User: The target is the pilus assembly protein PilZ from Xanthomonadales, possibly just one domain of it. Where does this 83-residue minibinder sit on it?

Target: MEHRRSKRRSVENAIPVINTMTGQVLGQVGNLSVDGLMLIANKPVKSNALYQLSFHIEDSRGLPVAIEMGCHEQWSEVAQTGQFWAGFRIIDIAARDLDLLAAWVDNEG

Starting binder: SEELEERFKEFQEKLKKFKRRIEESRPPSEFFKRIAKILERLFERMLERREKGELDDEEVESFLEAFFQMLEEAMKELEEEEQ

This is the structural model for those sequences.
């Protein structure tokens, strides 16, 4: 039985994604859902790897809030631009962060 | 499956060994402590999702591969710093 796909929201402005294990930028957000992240990177994203990721989105008041999540890389490909696209499944996220993410995803402008 | 349960035990034992190696370091590395903490939390979340029926065995095996890779790399990095 196929899982339903969660709603996805694309970003309008660059949102850098930090690998909190290393403190380095891994890439930027391509799109988000309540159970996944698509990343756009300038370097290959290691296949089947685990990441602890952080980035900022805006809350309902337009204020920046940090979202942290544990993620598992699911797929990757090379775009025509030479950038690397990677899909992640969210495996760990605090309830407050999930609520903020869900609100952000539903509030597509 | 019995094979997955044995792999869960194997990972937990290796993680325990990694944590012990970190605590034996002088001074203990905050970087490796953070990695161990993250690995432990993600492993617990994977087990919880499996219990809820959110992951099939193939997905769990994929997660286990990722956990072992990350732990092995972290152990190598810790050993290199001791040199």

Model: The site is mostly a surface of strands, including target L50, Q52, H72, R89, I91 and D92, with loops supplying T20, M21, K46 and N48. The binder faces it with helices 2 and 3. All structures here are computed models, and every binding outcome is a prediction drawn from them rather than a measurement. Each design is compared with the template, the best design so far, beginning with your starting sequence.

User: What does R45Y do in binder helix 2?

Model: It ranks far lower. R45 lies against target D92 and forms a salt bridge with it, whereas the tyrosine design cannot be placed reliably on the target. Losing a positive charge beside that aspartate is a plausible cause, though the bulky ring may also fit poorly. The template keeps R45.

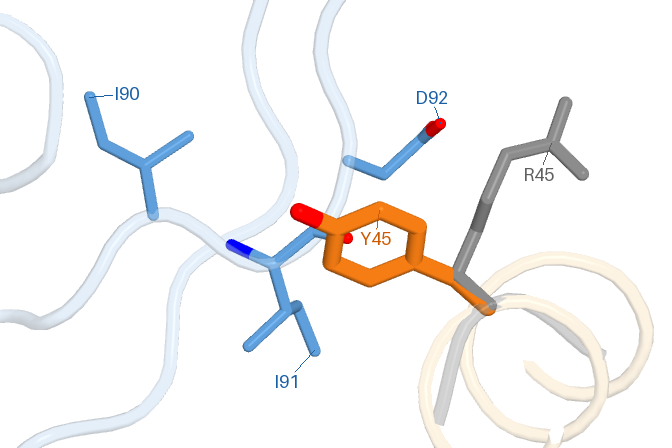
R45Y overlaid on the template's pose near target I90, I91 and D92, with the old side chain gray, the new one orange and target residues blue. Dashes in these pictures mark polar contacts in a single prediction; only those that persist from model to model count as bonds in the text.

User: What about E65D, in helix 3?

Model: Predicted binding is essentially unchanged. Glutamate only grazes target N48, and so does the shorter aspartate, which has the same charge. The template stays as it is.

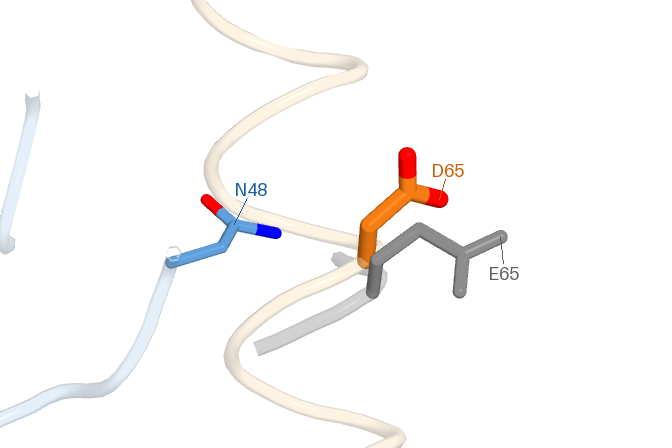
E65D beside target N48.

User: And A66T, at the next position?

Model: This change is predicted to weaken binding greatly. The small A66 nestles against target N48 and L50, and with threonine no dependable binding arrangement emerges. Threonine is larger and branches close to the backbone, so it may crowd this spot or strain the helix. Alanine stays.

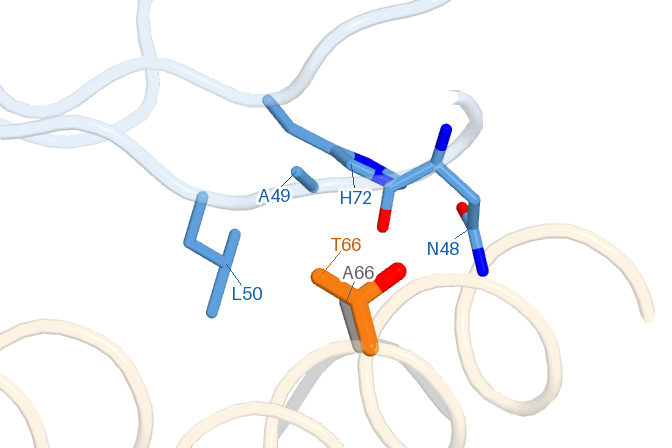
A66T overlaid on the template's pose, with target N48, A49, L50 and H72.

User: How does R34V fare in helix 2?

Model: Predicted binding is sharply reduced. R34 makes only faint contact with target T20 and M21, yet the valine design has no convincing placement. Such light contacts don't explain the drop, though valine's poor fit in helices could contribute. The change is dropped.

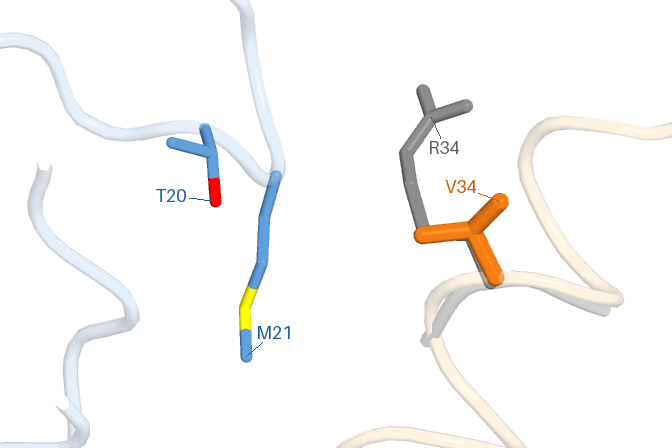
R34V near target T20 and M21.

User: What happens with E59A in helix 3?

Model: It ranks about the same. E59 forms a salt bridge with target R89, which alanine scarcely reaches, while binder L42 gains contact with target L50. The bridge seems dispensable here, or its loss is offset. The template retains E59.

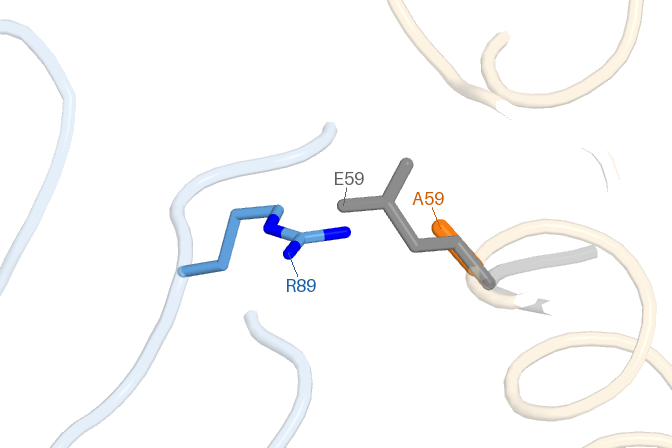
E59A opposite target R89.

User: And Q69M, farther along that helix?

Model: Expected affinity hardly moves. Q69 skims target K46, S47 and N48, whereas methionine rests against K46 and A49. Binder E59 and M70 also gain packing with target R89 and A49, respectively. The added contact brings no evident benefit, so Q69 remains.

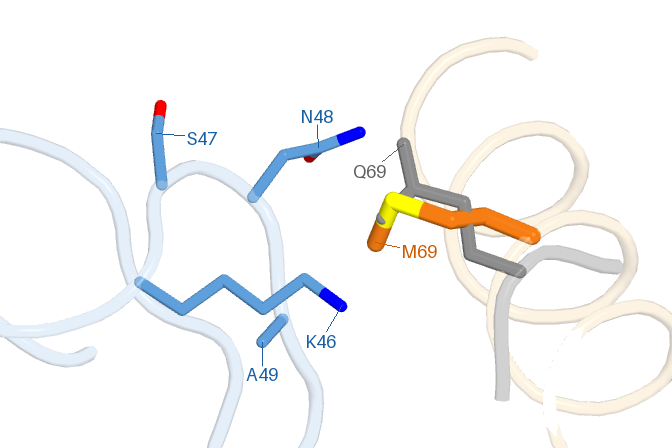
Q69M with target K46, S47, N48 and A49.

User: What does F63Y do in helix 3?

Model: It leaves predicted binding about where it was. Both rings lie against target H72 and I91, suggesting that the added hydroxyl is tolerated but contributes little. The template is unaltered.

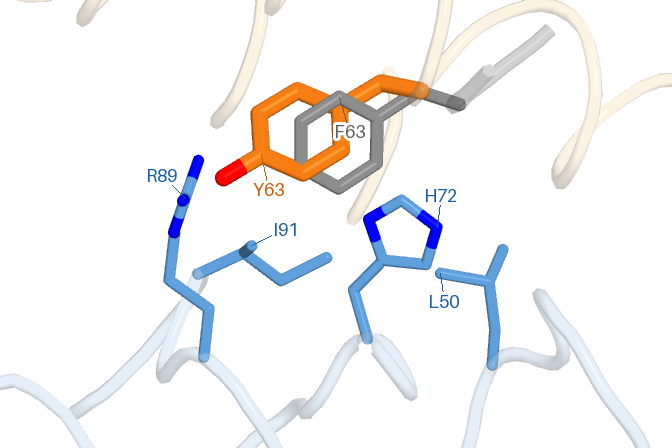
F63Y among target L50, H72, R89 and I91.

User: How about L42W in helix 2?

Model: This design ranks higher and becomes the template. Leucine contacts target I91 and D92. Tryptophan keeps those, extends over L50, Y51, Q52 and G70, and hydrogen bonds to Q52. Its broad ring probably suits the strand surface, where glycine leaves room, and its ring NH offers a hydrogen bond donor that leucine's side chain lacks. Elsewhere, binder A66 gains contact with target H72, while binder R41 loses its hydrogen bond to Q52 and binder M70 its packing with target M21.

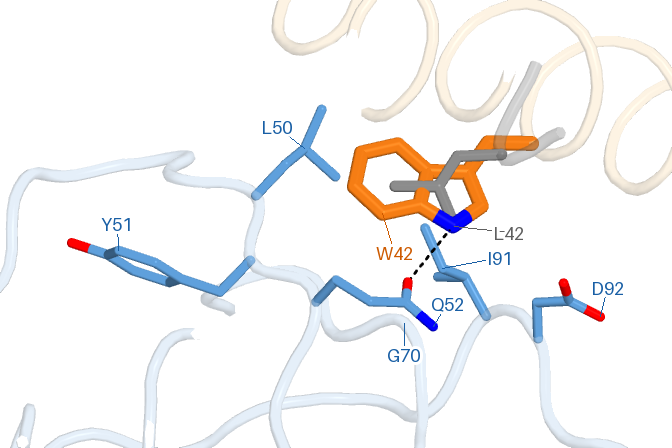
L42W with target L50, Y51, Q52, G70, I91 and D92.

User: And W42K at that same position?

Model: Lysine is expected to reduce affinity severely. Tryptophan's broad packing and its hydrogen bond to target Q52 give way to a design with no trustworthy placement. A slim, charged side chain presumably cannot cover this partly hydrophobic patch as leucine or tryptophan can. W42 stays.

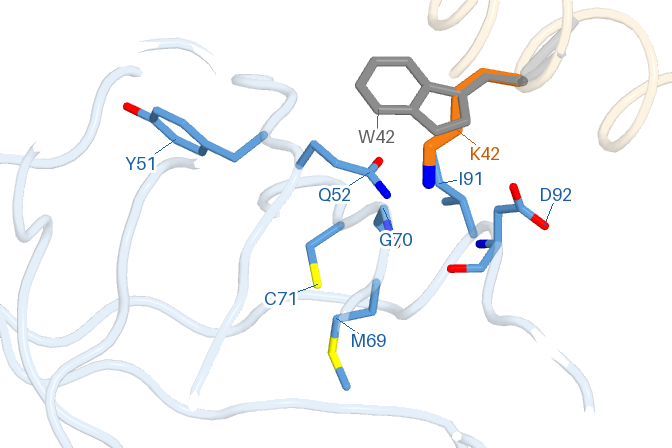
W42K overlaid on the template's pose, with target Y51, Q52, M69, G70, C71, I91 and D92.

User: What comes of E65Y?

Model: The design ranks roughly level with the template. Tyrosine, like glutamate, only brushes target N48, so the ring appears to find little to cover. Binder M70 regains contact with target M21, but the change is not kept.

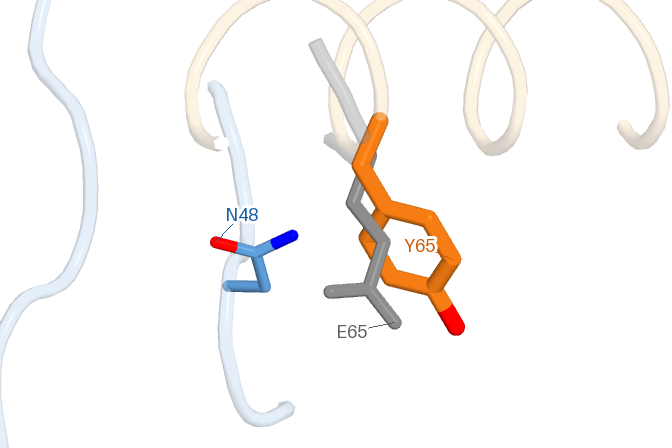
E65Y next to target N48.

User: What about M70A in helix 3?

Model: Predicted binding is reduced. Methionine leans on target L50, which alanine hardly reaches, so the likely cost is lost hydrophobic packing. A salt bridge gained between binder R45 and target D92 does not make up the difference. The template keeps M70.

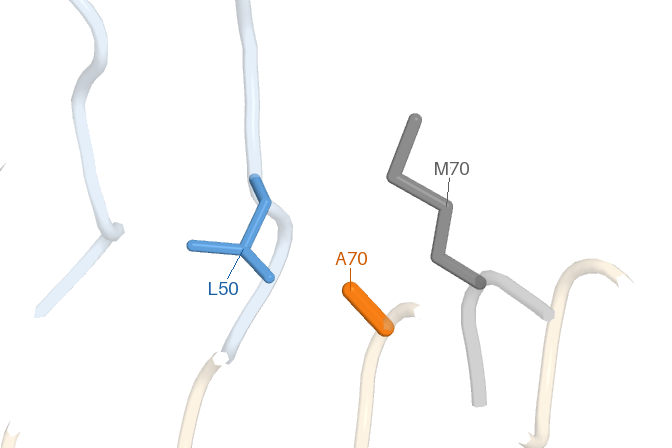
M70A facing target L50.

User: How does I38L do in helix 2?

Model: It is predicted to strengthen binding greatly, and this design, which also carries W42, becomes the template. Isoleucine sits against target Q52, while leucine spans Q52 and M21. Binder M70 also regains M21, and binder R45 forms a salt bridge with target D92. The two side chains are the same size, so shape is the likely explanation: leucine branches farther from the backbone, which may help it reach M21 and also suits a helix.

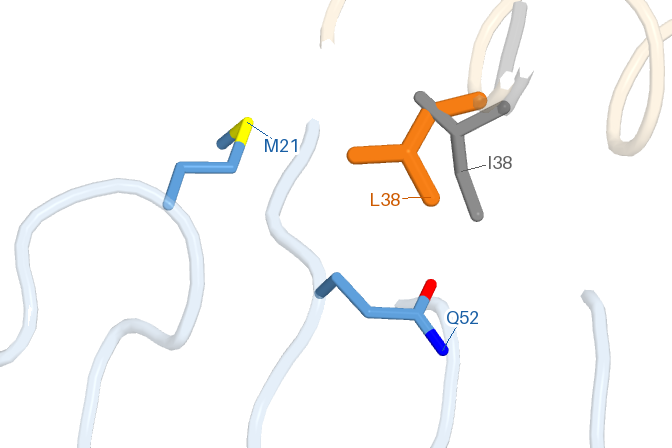
I38L with target M21 and Q52.

User: What does E65F do on this template?

Model: Predicted binding is effectively unchanged. Phenylalanine settles against target N48, which glutamate only grazes. Binder R49 also gains hydrogen bonds to the backbone of target I90 and I91, and binder S62 to target R89. These additions do not translate into a higher rank, so E65 stays.

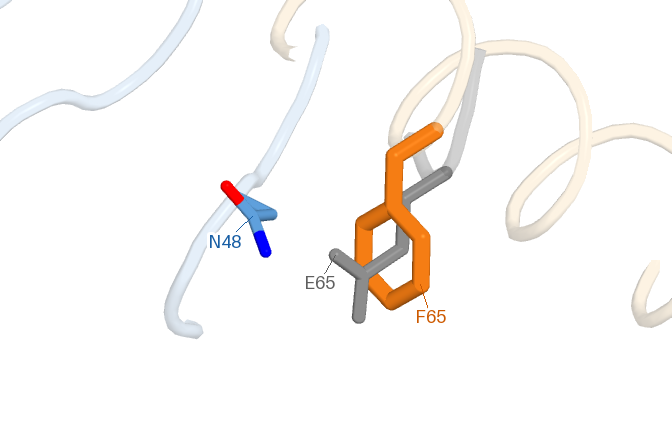
E65F alongside target N48.

User: And E65N?

Model: It ranks about even with the template, which stands. The faint contact with target N48 gives way to no consistent contact at all, suggesting that neither that touch nor the negative charge matters much.

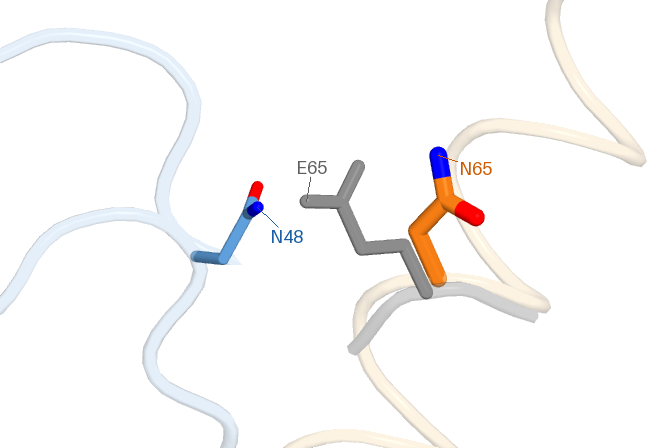
E65N and target N48.

User: What happens with R34L?

Model: Expected affinity stays about the same. In this template R34 lies against target T20 and hydrogen bonds to it, while leucine contacts target M21 instead. Binder R49 gains hydrogen bonds to the backbone of target I90 and I91, binder F67 meets I91, and W42 loses its packing with target D92. Arginine is thus replaceable here, hinting that valine's trouble lies in its shape, though the templates differ. R34 is retained.

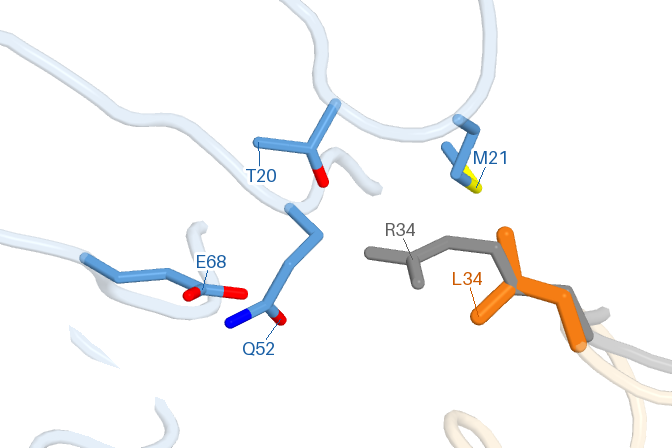
R34L among target T20, M21, Q52 and E68.

User: How about E65L?

Model: There is no real shift in predicted binding. Leucine skims target N48 just as glutamate does. Binder F31 gains contact with target M21, and binder R34 a salt bridge with target E68, without apparent benefit. The template stays.

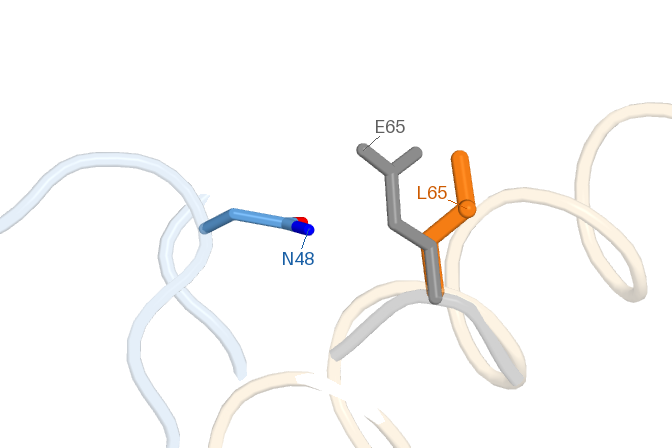
E65L near target N48.

User: What does R41L do in helix 2?

Model: It ranks lower. R41 rests against target D92 and forms a salt bridge with it. Leucine hardly meets that aspartate, and binder W42 loses its packing there too. A shorter, uncharged side chain is probably a poor partner for this acidic spot, so R41 stays.

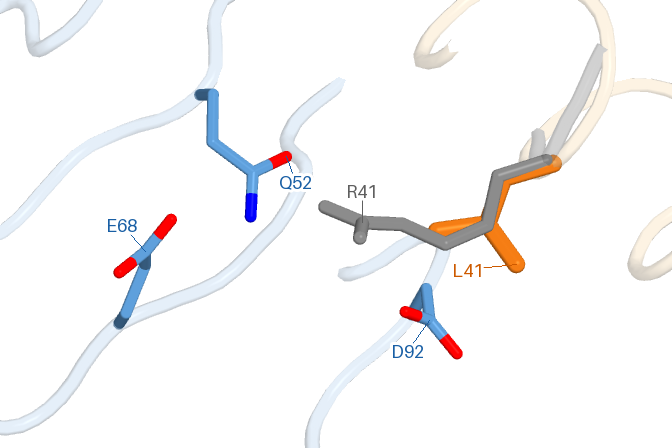
R41L with target Q52, E68 and D92.

User: And F63L?

Model: This change is expected to enhance affinity, and it enters the template. Phenylalanine contacts target H72, R89 and I91, while leucine keeps only H72 and I91. Binder R34 also gains a hydrogen bond to the backbone of target T20. The contacts alone don't settle the reason, but a side chain smaller than phenylalanine or tyrosine may let the helices seat more comfortably.

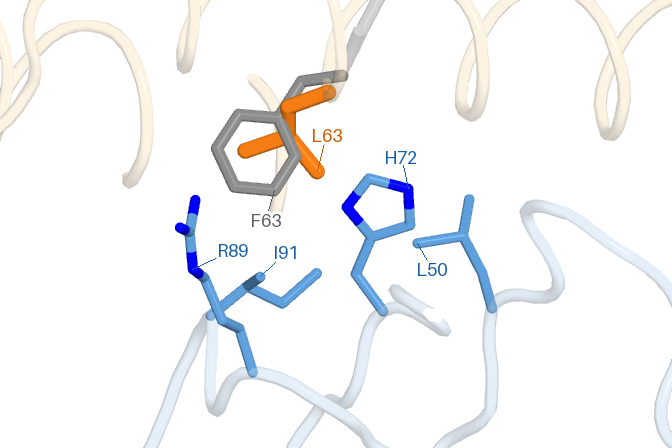
F63L among target L50, H72, R89 and I91.

User: Which design is best overall?

Model: The one combining L42W, I38L and F63L. It ranks far higher than the starting binder, and its interface is predicted with confidence.

Final binder: SEELEERFKEFQEKLKKFKRRIEESRPPSEFFKRIAKLLERWFERMLERREKGELDDEEVESLLEAFFQMLEEAMKELEEEEQ

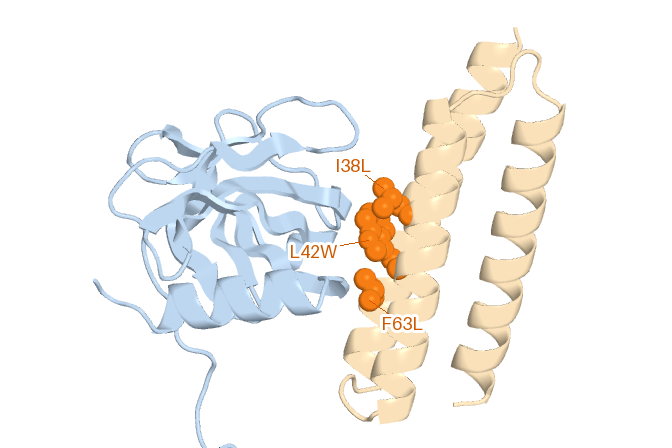
The whole final complex, with the target pale blue, the binder pale orange and the side chains that differ from the start as orange spheres.

User: What does this target want from a binder?

Model: The predictions favor a well-fitted hydrophobic center. On binder helix 2, that means tryptophan at 42, spreading across the strands and hydrogen bonding to target Q52, and leucine at 38, reaching target M21. On helix 3, they favor leucine over an aromatic ring at 63, against target H72 and I91, along with a small alanine at 66 and a long nonpolar side chain at 70, both against target L50.

Around that center, they favor arginines at binder 41 and 45, facing target D92. Binder E59 and E73 pair with target R89 and K46, though the first pairing appears dispensable and the second is untested. Binder position 65 accepts every replacement tried without predicted gain, and 69 tolerates methionine.

The changes to avoid, by these predictions, are lysine at 42, valine at 34, threonine at 66, trimming 70 to alanine, and trading the arginines beside target D92 for uncharged side chains, as in R41L and R45Y.